# Side-chain replacements in a nanobody directed at an actinomycete acyltransferase

The target was an acyltransferase from Actinomycetes, possibly a single domain of it: MRLAQFIDLVDQDRYMAVVCRILSRAGVTVAGCPLWISPYVKWDIAYPGVITVGDRCVVSHDVVLLTHDFSLDRVAELKFGRSDREVVFRGPITIGDYAFIGQRAIVLPGVSIGPGSIVGAGSVVTRDVPAGILVAGNPARRISTTDEFWERRHERFVWQDRGTSRSSRGRYRLAQDGGDD

The starting nanobody, numbered sequentially along its chain, was: QVQLVESGGGLVQAGDSLRVSCAGSGFTFRIYIMGWFRQAPGKEREFVASISRNGSTDYADSVRGRFTISRDNAESMMYLQMNSLKPEDTAVYYCAAGGAGSSLRLPRSLIVYWGQGTQVTVSS

Computed backbone of the complex, before any changes:
């Protein structure tokens, strides 16, 4: 992914084309044309095809997609003693079409993110997210439907031309002057 | 303002056919896995059939080969064609929308919207 971040400086369409080729070669199933995937996503690819990304989805900066879990191996050693074997869970992740994964979210092994859903920034997603649901928190919990979220909050959002601040560096300069983290 | 509205239920005789419909409004129908569930008196609501965004289908064993689910994304409609009806098929039939990932399975925990139900009664 590090090579792709240089291309982001020039053309977002070329950037996405390169990212999708790199992800496919790394074993990610790219099921359509994601709208945008940050170059700073951490991809834990346990095996080819373990992670699927859908059409028109967004995966924001510093998202972590985990497909291994070794945590119970410490428990197994306490219960059964030392062994040359270990326990692990390997579970697939699916990011549905039109899903939005907020900055610094962590998605655990085996989680499906439903189409059109929103994962709030900084969330830890431990269970499947149904289609069209907003979740947030650690562990992430249902906040509302995305339809309800639109009805409550859309007036705080503004319409702008696409591409105005989609690049990772341009996004903060155009949208905010408050010095966000 | 989101609605799933079932129609087409009624009273029929064993062996007859019936088609029930579900109309969706107030949401983006095409992104959901759609499904039919049913609930007989005194029983829990049970899965009948589901259809993915792309038209792939799944059926409960009790209805496989007799029932056919379909959808029309342009009109925001889902249908259930019920053939060779049995008295055991008597229930309130519910439309549901939900799902996650690429799975055809529509477990209750992933259902976001429910319809109000339409009664289907099959007399012997």
């Amino acid at each position: 992914m590090r090579l792709a971040q240089f291309i982001d400086l020039v053309d977002q369409d070329r950037y996405m084309a390169v990212v999708c080729r790199i992800l496919s070669r790394a074993g990610v199933t790219v099921a359509g044309c994601p709208l945008w995937i940050s170059p700073y996503v951490k991809w834990d690819i346990a095996y080819p095809g373990v992670i699927t990304v859908g059409d028109r989805c967004v995966v924001s900066h510093d998202v972590v997609l985990l497909t291994h879990d070794f945590s119970l191996d410490r428990v197994a050693e306490l219960k059964f003693g030392r062994s040359d074997r270990e326990v692990v869970f390997r579970g697939p992740i699916t990011i549905g079409d039109y899903a939005f994964i907020g900055q610094r979210a962590i998605v655990l092994p085996g989680v499906s993110i439903g189409p059109g859903s929103i994962v709030g920034a900084g969330s830890v997603v431990t269970r499947d997210v149904p289609a069209g649901i907003l979740v947030a928190g650690n562990p992430a919990r249902r906040i509302s439907t995305t339809d309800e979220f639109w009805e409550r909050r859309h007036e705080r959002f503004v319409w702008q031309d696409r591409g105005t601040s989609r690049s990772s560096r341009g996004r903060y300069r155009l949208a905010q002057d408050g010095g966000d983290d | 303002q989101v609605q799933l509205v079932e129609s087409g239920g009624g009273l029929v005789q064993a062996g007859d056919s019936l088609r029930v419909s579900c109309a969706g409004s107030g949401f983006t129908f095409r992104i959901y896995i759609m499904g039919w569930f049913r609930q007989a008196p005194g029983k829990e609501r049970e899965f009948v059939a589901s259809i993915s965004r792309n038209g792939s289908t799944d059926y409960a064993d009790s209805v496989r080969g007799r029932f056919t689910i379909s959808r029309d994304n342009a009109e925001s409609m889902m249908y259930l064609q019920m053939n060779s009806l049995k008295p055991e098929d008597t229930a309130v039939y519910y439309c549901a929308a939900g799902g996650a990932g690429s799975s055809l399975r529509l477990p209750r925990s992933l259902i976001v919207y429910w319809g109000q139900g339409t009664q289907v009664t099959v007399s012997s």

All structures and binding outcomes here were computed, and none was measured.

1. The first mutant carried V112L and Y113K in CDR3. As far as predicted binding went, the pair was strongly detrimental. In the starting design, V112 had rested against the target's I133 and Y113 against its T145, both strand residues. Leucine added bulk and lysine exchanged a ring for a flexible, charged chain, so either could have disturbed the fit. The mutant could not be placed reliably on the target, and the starting design remained the incumbent.

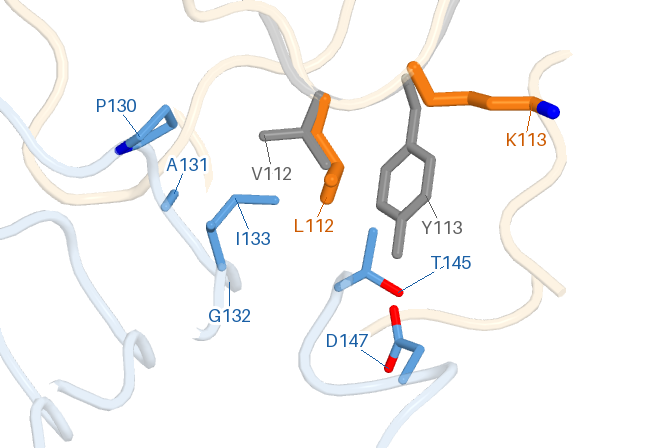
V112L and Y113K overlaid on the earlier pose near target I133 and T145, with old side chains in gray, new ones in orange and target residues in blue. Only one of the repeated predictions is pictured each time, with dashes for its possible hydrogen bonds; the text goes by what most predictions agree on, which may be fewer bonds.

2. With Y32R in CDR1 and V112H in CDR3, binding was predicted to weaken sharply. The binder's Y32 had lain against target A131, and V112 against target I133. Both replacements brought polar groups to nonpolar partners, a plausible mismatch, though no dependable model of the complex emerged to confirm it.

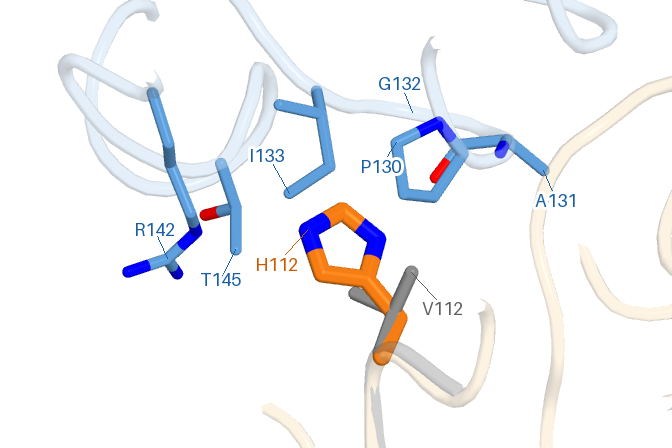
V112H superimposed on the earlier pose, beside target A131, I133 and T145.

3. When Y32H and A100Q were modeled, the complex was greatly destabilized. Histidine offered target A131 a smaller, more polar ring than tyrosine, while glutamine put a long polar chain where CDR3's A100 had met target S112. The binding mode became uncertain, and the two effects could not be separated.

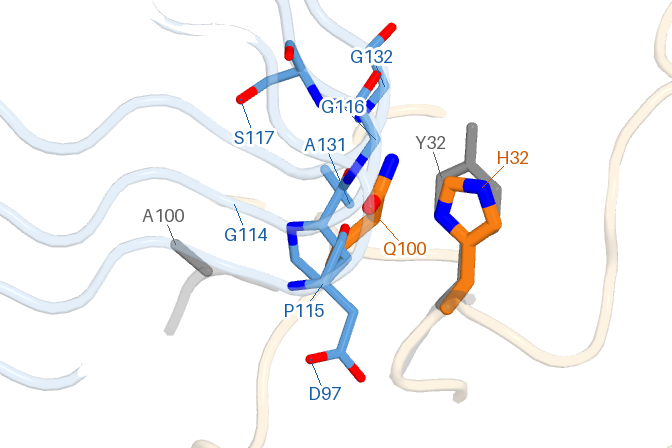
A100Q and Y32H set on the earlier pose, with target G114, P115, A131 and G132.

4. It seemed that F27L in CDR1 and L110M in CDR3 left predicted affinity higher. Binder position 27 only grazed target D147 with either side chain. At position 110, leucine had contacted target P130, whereas methionine reached D128 as well, perhaps because its unbranched chain could follow that loop. The contacts pointed toward L110M, but neither replacement was tested alone. Both were carried forward in the new incumbent.

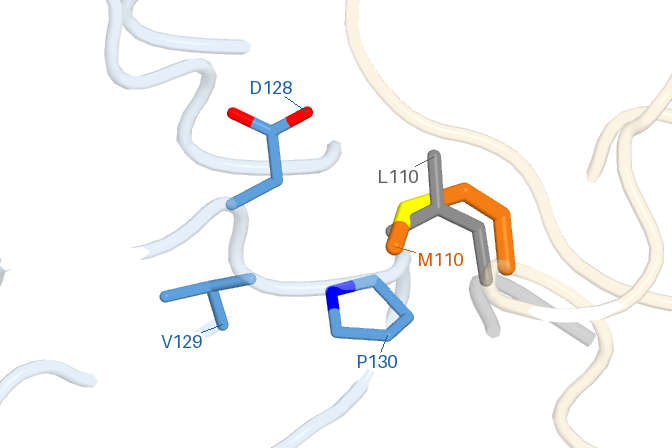
L110M beside target D128, V129 and P130.

5. For predicted binding, R53S in CDR2 combined with V112F proved highly detrimental. The binder's R53 had formed a salt bridge with target D97 and leaned on target P115. Serine had neither the charge nor the reach to do the same, and phenylalanine was much larger than the valine beside target I133. Either might have explained why no trustworthy pose was found. The incumbent was kept.

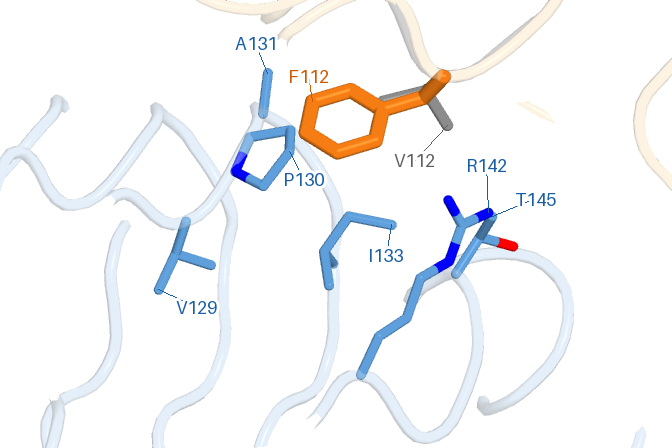
V112F overlaid on the earlier pose, near target P130, I133, R142 and T145.

6. Introducing I31W in CDR1 and G99R in CDR3 was expected to weaken binding severely. The binder's I31 had touched target P115, and G99 had made a backbone-to-backbone hydrogen bond with target A131. Such a bond draws two chains close together, so large side chains at or near it may have caused crowding. The mutant's own contacts could not be established.

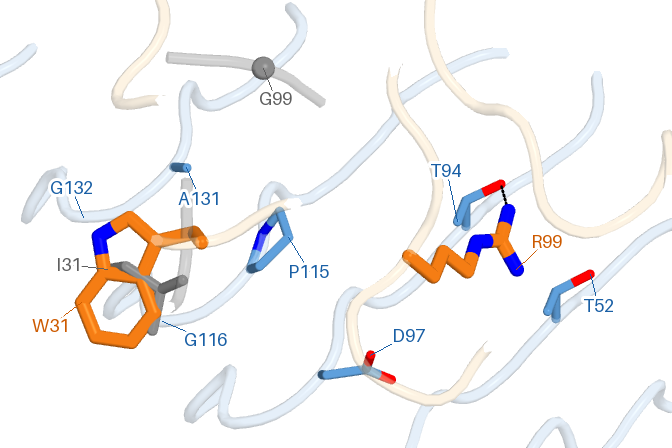
I31W and G99R with target D97, P115, G116 and A131.

7. Modeling R30Y in CDR1 with G99P gave a far less stable complex. The binder's R30 had lain against target Y98, a contact that tyrosine might in principle have kept. Proline, however, restricts the backbone and lacks an amide hydrogen, which could have disrupted the bond between position 99 and target A131. That made G99P the likelier cause, although the mutant had no reliable pose in which to check.

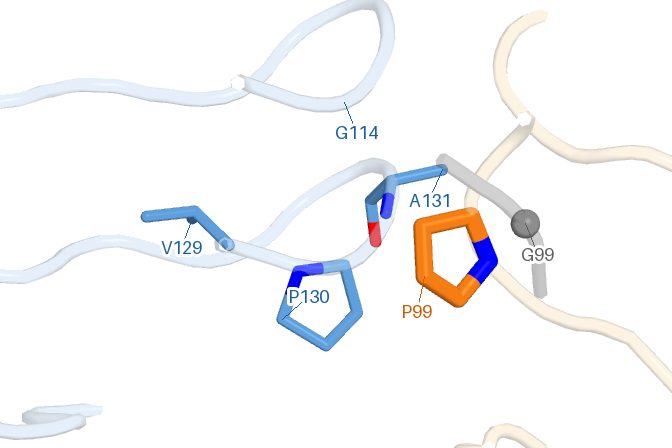
G99P superimposed on the earlier pose, near target G114, V129, P130 and A131.

8. Together, R30W and A100L appeared to raise predicted affinity. Tryptophan preserved the contact with target Y98, now with a broad aromatic surface. In the incumbent, A100 had only brushed target S112, G114, V129 and P130, whereas leucine settled against S112 and D128 and presumably filled space that alanine had left open. The gain could not be divided between the replacements, and both entered the new incumbent.

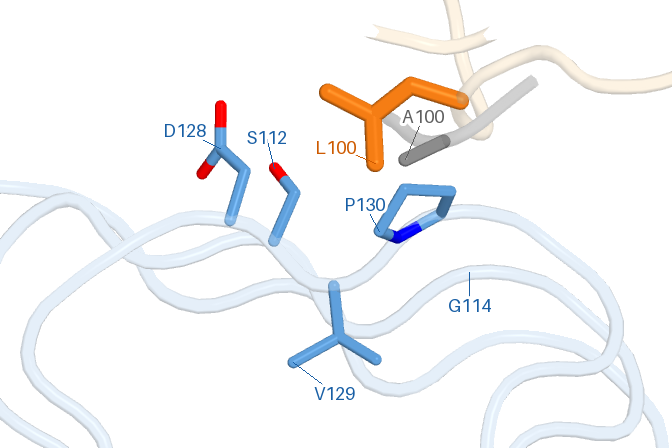
A100L among target S112, G114, D128, V129 and P130.

9. In terms of computed binding, T28R in CDR1 with L100Q was very unfavorable. The binder's T28 had hydrogen-bonded to D147, in a target helix, through both backbone and side chain. Arginine complemented that aspartate in charge but may have been too long to preserve the geometry. Glutamine, meanwhile, made the side chain against target S112 and D128 polar. No convincing complex resulted, and the incumbent stood.

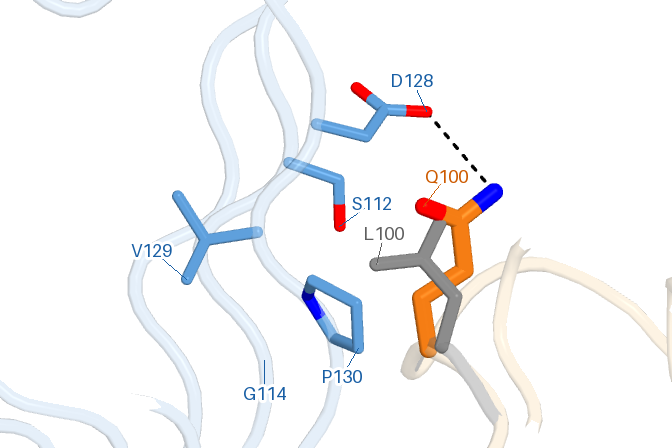
L100Q among target S112, G114, D128, V129 and P130.

10. With G99N alone, binding was predicted to fall steeply. The glycine's backbone bond to target A131 gave way to an uncertain pose. This single replacement showed that even a modest side chain at binder position 99 could be enough to undo the modeled interface. Lack of room, or a need for glycine's backbone freedom, would also fit the arginine and proline mutants.

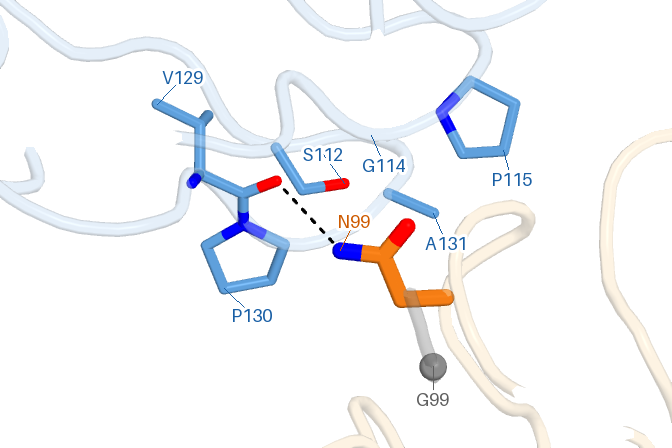
G99N near target G114, P115, P130 and A131.

11. When Y113E was modeled by itself, the complex was severely destabilized. In the incumbent, Y113 both lay against target T145 and hydrogen-bonded to it. Glutamate removed the ring and brought negative charge toward the target's D147 and E148. Repulsion was possible, but because the lysine mutant had also fared badly, loss of the tyrosine's fit was the more general explanation. The new contacts remained unresolved.

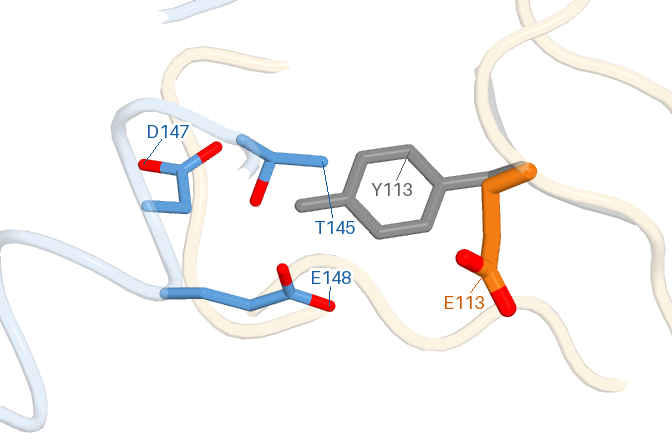
Y113E set on the earlier pose, beside target T145, D147 and E148.

12. The pairing of L100M and Y113N seemed to leave predicted affinity much lower, with no well-defined pose. Methionine stayed hydrophobic but lacked the branched shape that leucine had presented to target S112 and D128. Asparagine could form hydrogen bonds but could hardly reproduce tyrosine's reach and surface at target T145. Since the change at binder position 113 might have sufficed, this mutant said little about methionine.

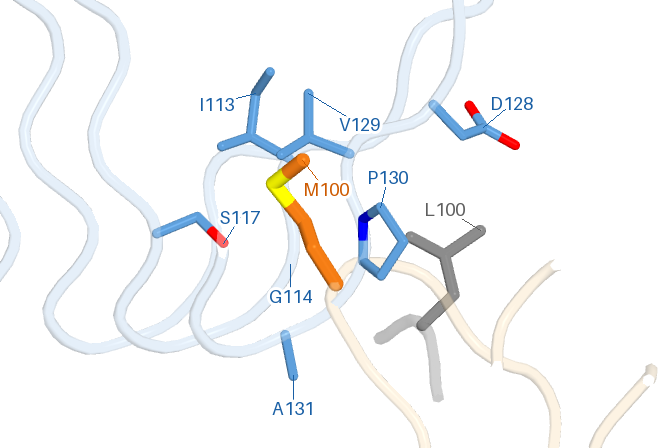
L100M overlaid on the earlier pose, near target G114, D128, V129 and P130.

13. As far as modeled binding was concerned, Y32V with L100S was highly detrimental. The binder's Y32 had covered target A131 and G132, and L100 had met target S112 and D128. Both side chains shrank, probably leaving gaps, and the nanobody could no longer be positioned with confidence. Alanine had been tolerated at position 100, so small size alone was an incomplete explanation there.

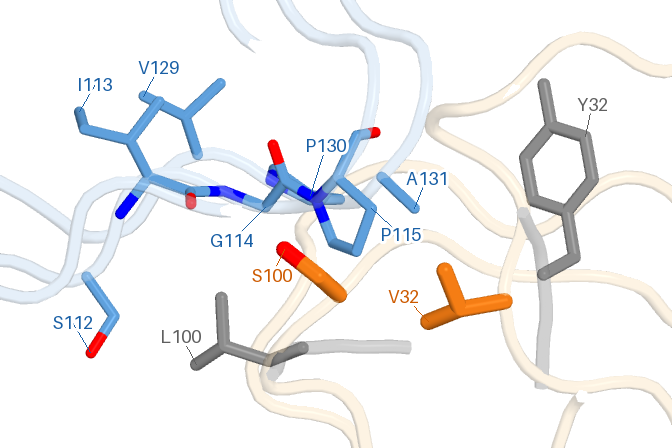
L100S and Y32V superimposed on the earlier pose, with target S112, G114, P130 and A131.

14. Once T28S and the CDR3 replacement G98Q were introduced, binding was expected to weaken greatly. Serine retained a hydroxyl like the one T28 had offered target D147, making it the milder change. The binder's G98 had made only glancing contact with target A131, but it adjoined G99, so glutamine may have distorted that stretch of backbone. Without a dependable pose, the cause stayed open.

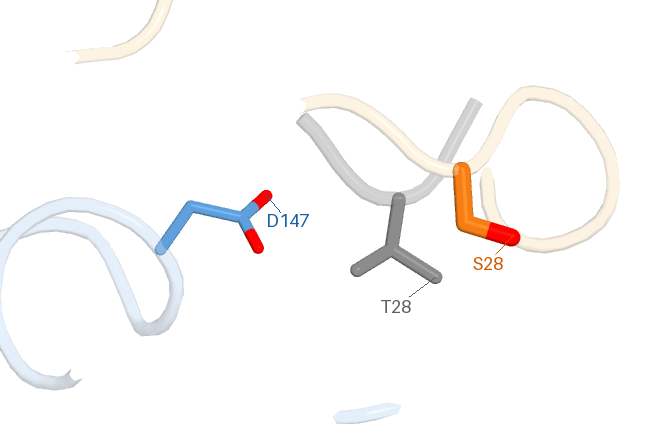
T28S set on the earlier pose, opposite target D147.

15. Modeled together, G98A and Y113L destabilized the complex considerably and left its arrangement uncertain. Alanine added only a methyl group near target A131, though it also reduced backbone freedom. Leucine offered target T145 a nonpolar surface but no side-chain hydrogen bond. The result was consistent with a preference for tyrosine at binder position 113, without excluding a cost at position 98.

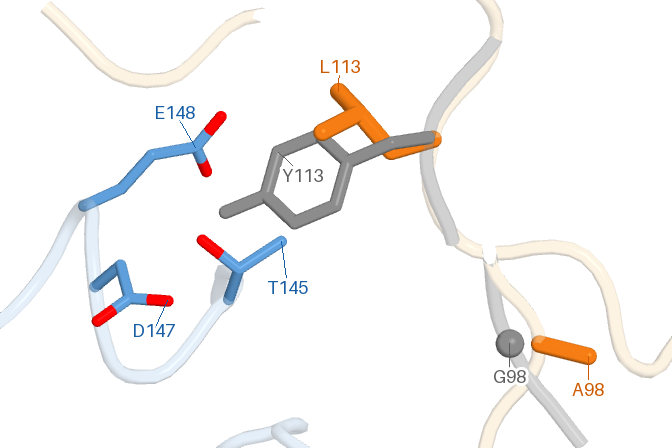
Y113L and G98A overlaid on the earlier pose, with target T145, D147 and E148.

16. It appeared that G26M in CDR1 and G99D left predicted affinity far lower. The binder's G26 had lain at the fringe of the interface, just reaching target D147, while G99 had supplied the backbone bond to target A131. No credible pose was obtained. Given the asparagine result, the similarly sized aspartate was a likely cause, and the effect of G26M remained unknown.

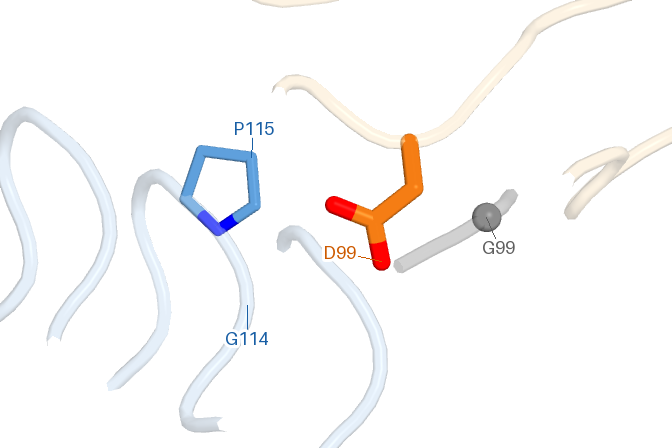
G99D beside target G114 and P115.

17. For computed binding, the neighboring CDR1 replacements W30Y and I31H were strongly unfavorable. Tyrosine offered target Y98 a smaller ring system than tryptophan had. Histidine introduced polarity where the incumbent's I31 had skimmed target P115, G116, A131 and G132. Those light contacts did not readily explain so large a loss, and the mutant's own placement was unreliable.

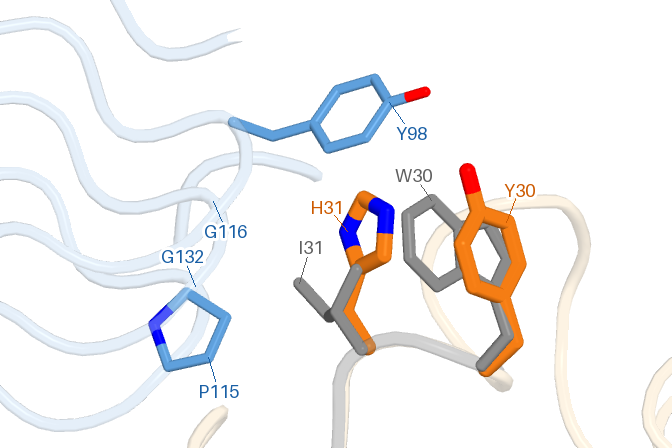
I31H and W30Y superimposed on the earlier pose, near target Y98, P115, G116 and G132.

18. With V112T alone, binding was predicted to improve. Threonine, nearly the same shape as valine, kept the contacts with target I133 and T145 and added a hydrogen bond to the backbone of target A131. The gain probably came from supplying a well-placed hydroxyl without extra bulk, whereas leucine, histidine and phenylalanine had all been larger. This mutant became the incumbent.

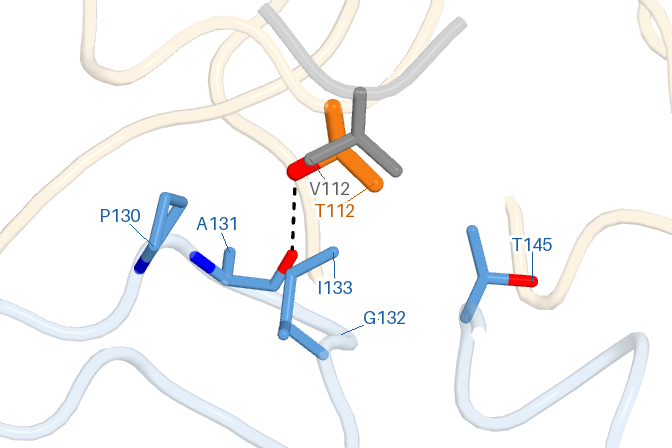
V112T beside target A131, G132, I133 and T145.

The best design overall therefore combined F27L, R30W, A100L, L110M and V112T. It had a confidently modeled interface and was predicted to bind far better than the starting nanobody: QVQLVESGGGLVQAGDSLRVSCAGSGLTFWIYIMGWFRQAPGKEREFVASISRNGSTDYADSVRGRFTISRDNAESMMYLQMNSLKPEDTAVYYCAAGGLGSSLRLPRSMITYWGQGTQVTVSS

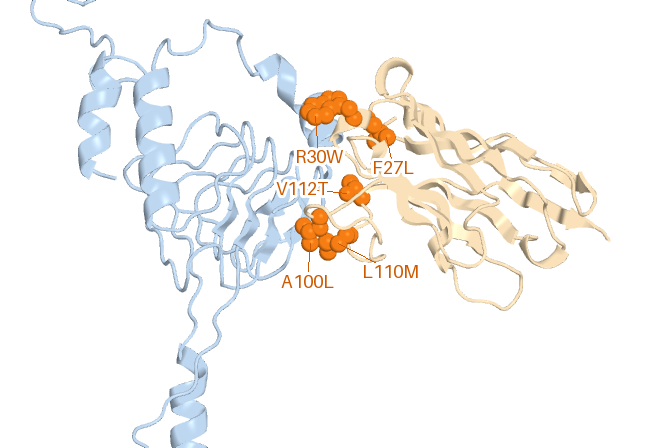
The final complex, with the target in pale blue, the binder in pale orange and the side chains that differ from the start as orange spheres.

The predictions favored a binder that fitted closely around the target's loop from D128 to G132 and its adjoining strands. Single replacements gave the firmest guidance, all in CDR3: glycine at position 99 for the backbone bond to target A131, a compact threonine at 112 to bond to that same residue while resting on target I133 and T145, and tyrosine at 113 for both surface contact and a hydrogen bond with target T145.

Paired replacements gave more tentative support to hydrophobic side chains, with leucine at binder position 100 against target S112 and D128, methionine at 110 against target D128 and P130, and tryptophan at 30 against target Y98. The binder's Y32 covered target A131 and G132, its positively charged R53 paired with target D97, and its T28 hydrogen-bonded to target D147, which framework residue V2 also touched.

Above all, the predictions argued against adding a side chain at binder position 99 or giving up the tyrosine at 113. Extra bulk at 112, polar residues at 100 and replacements of T28, I31, Y32, R53 or G98 also accompanied large predicted losses, although each was tested only alongside another change.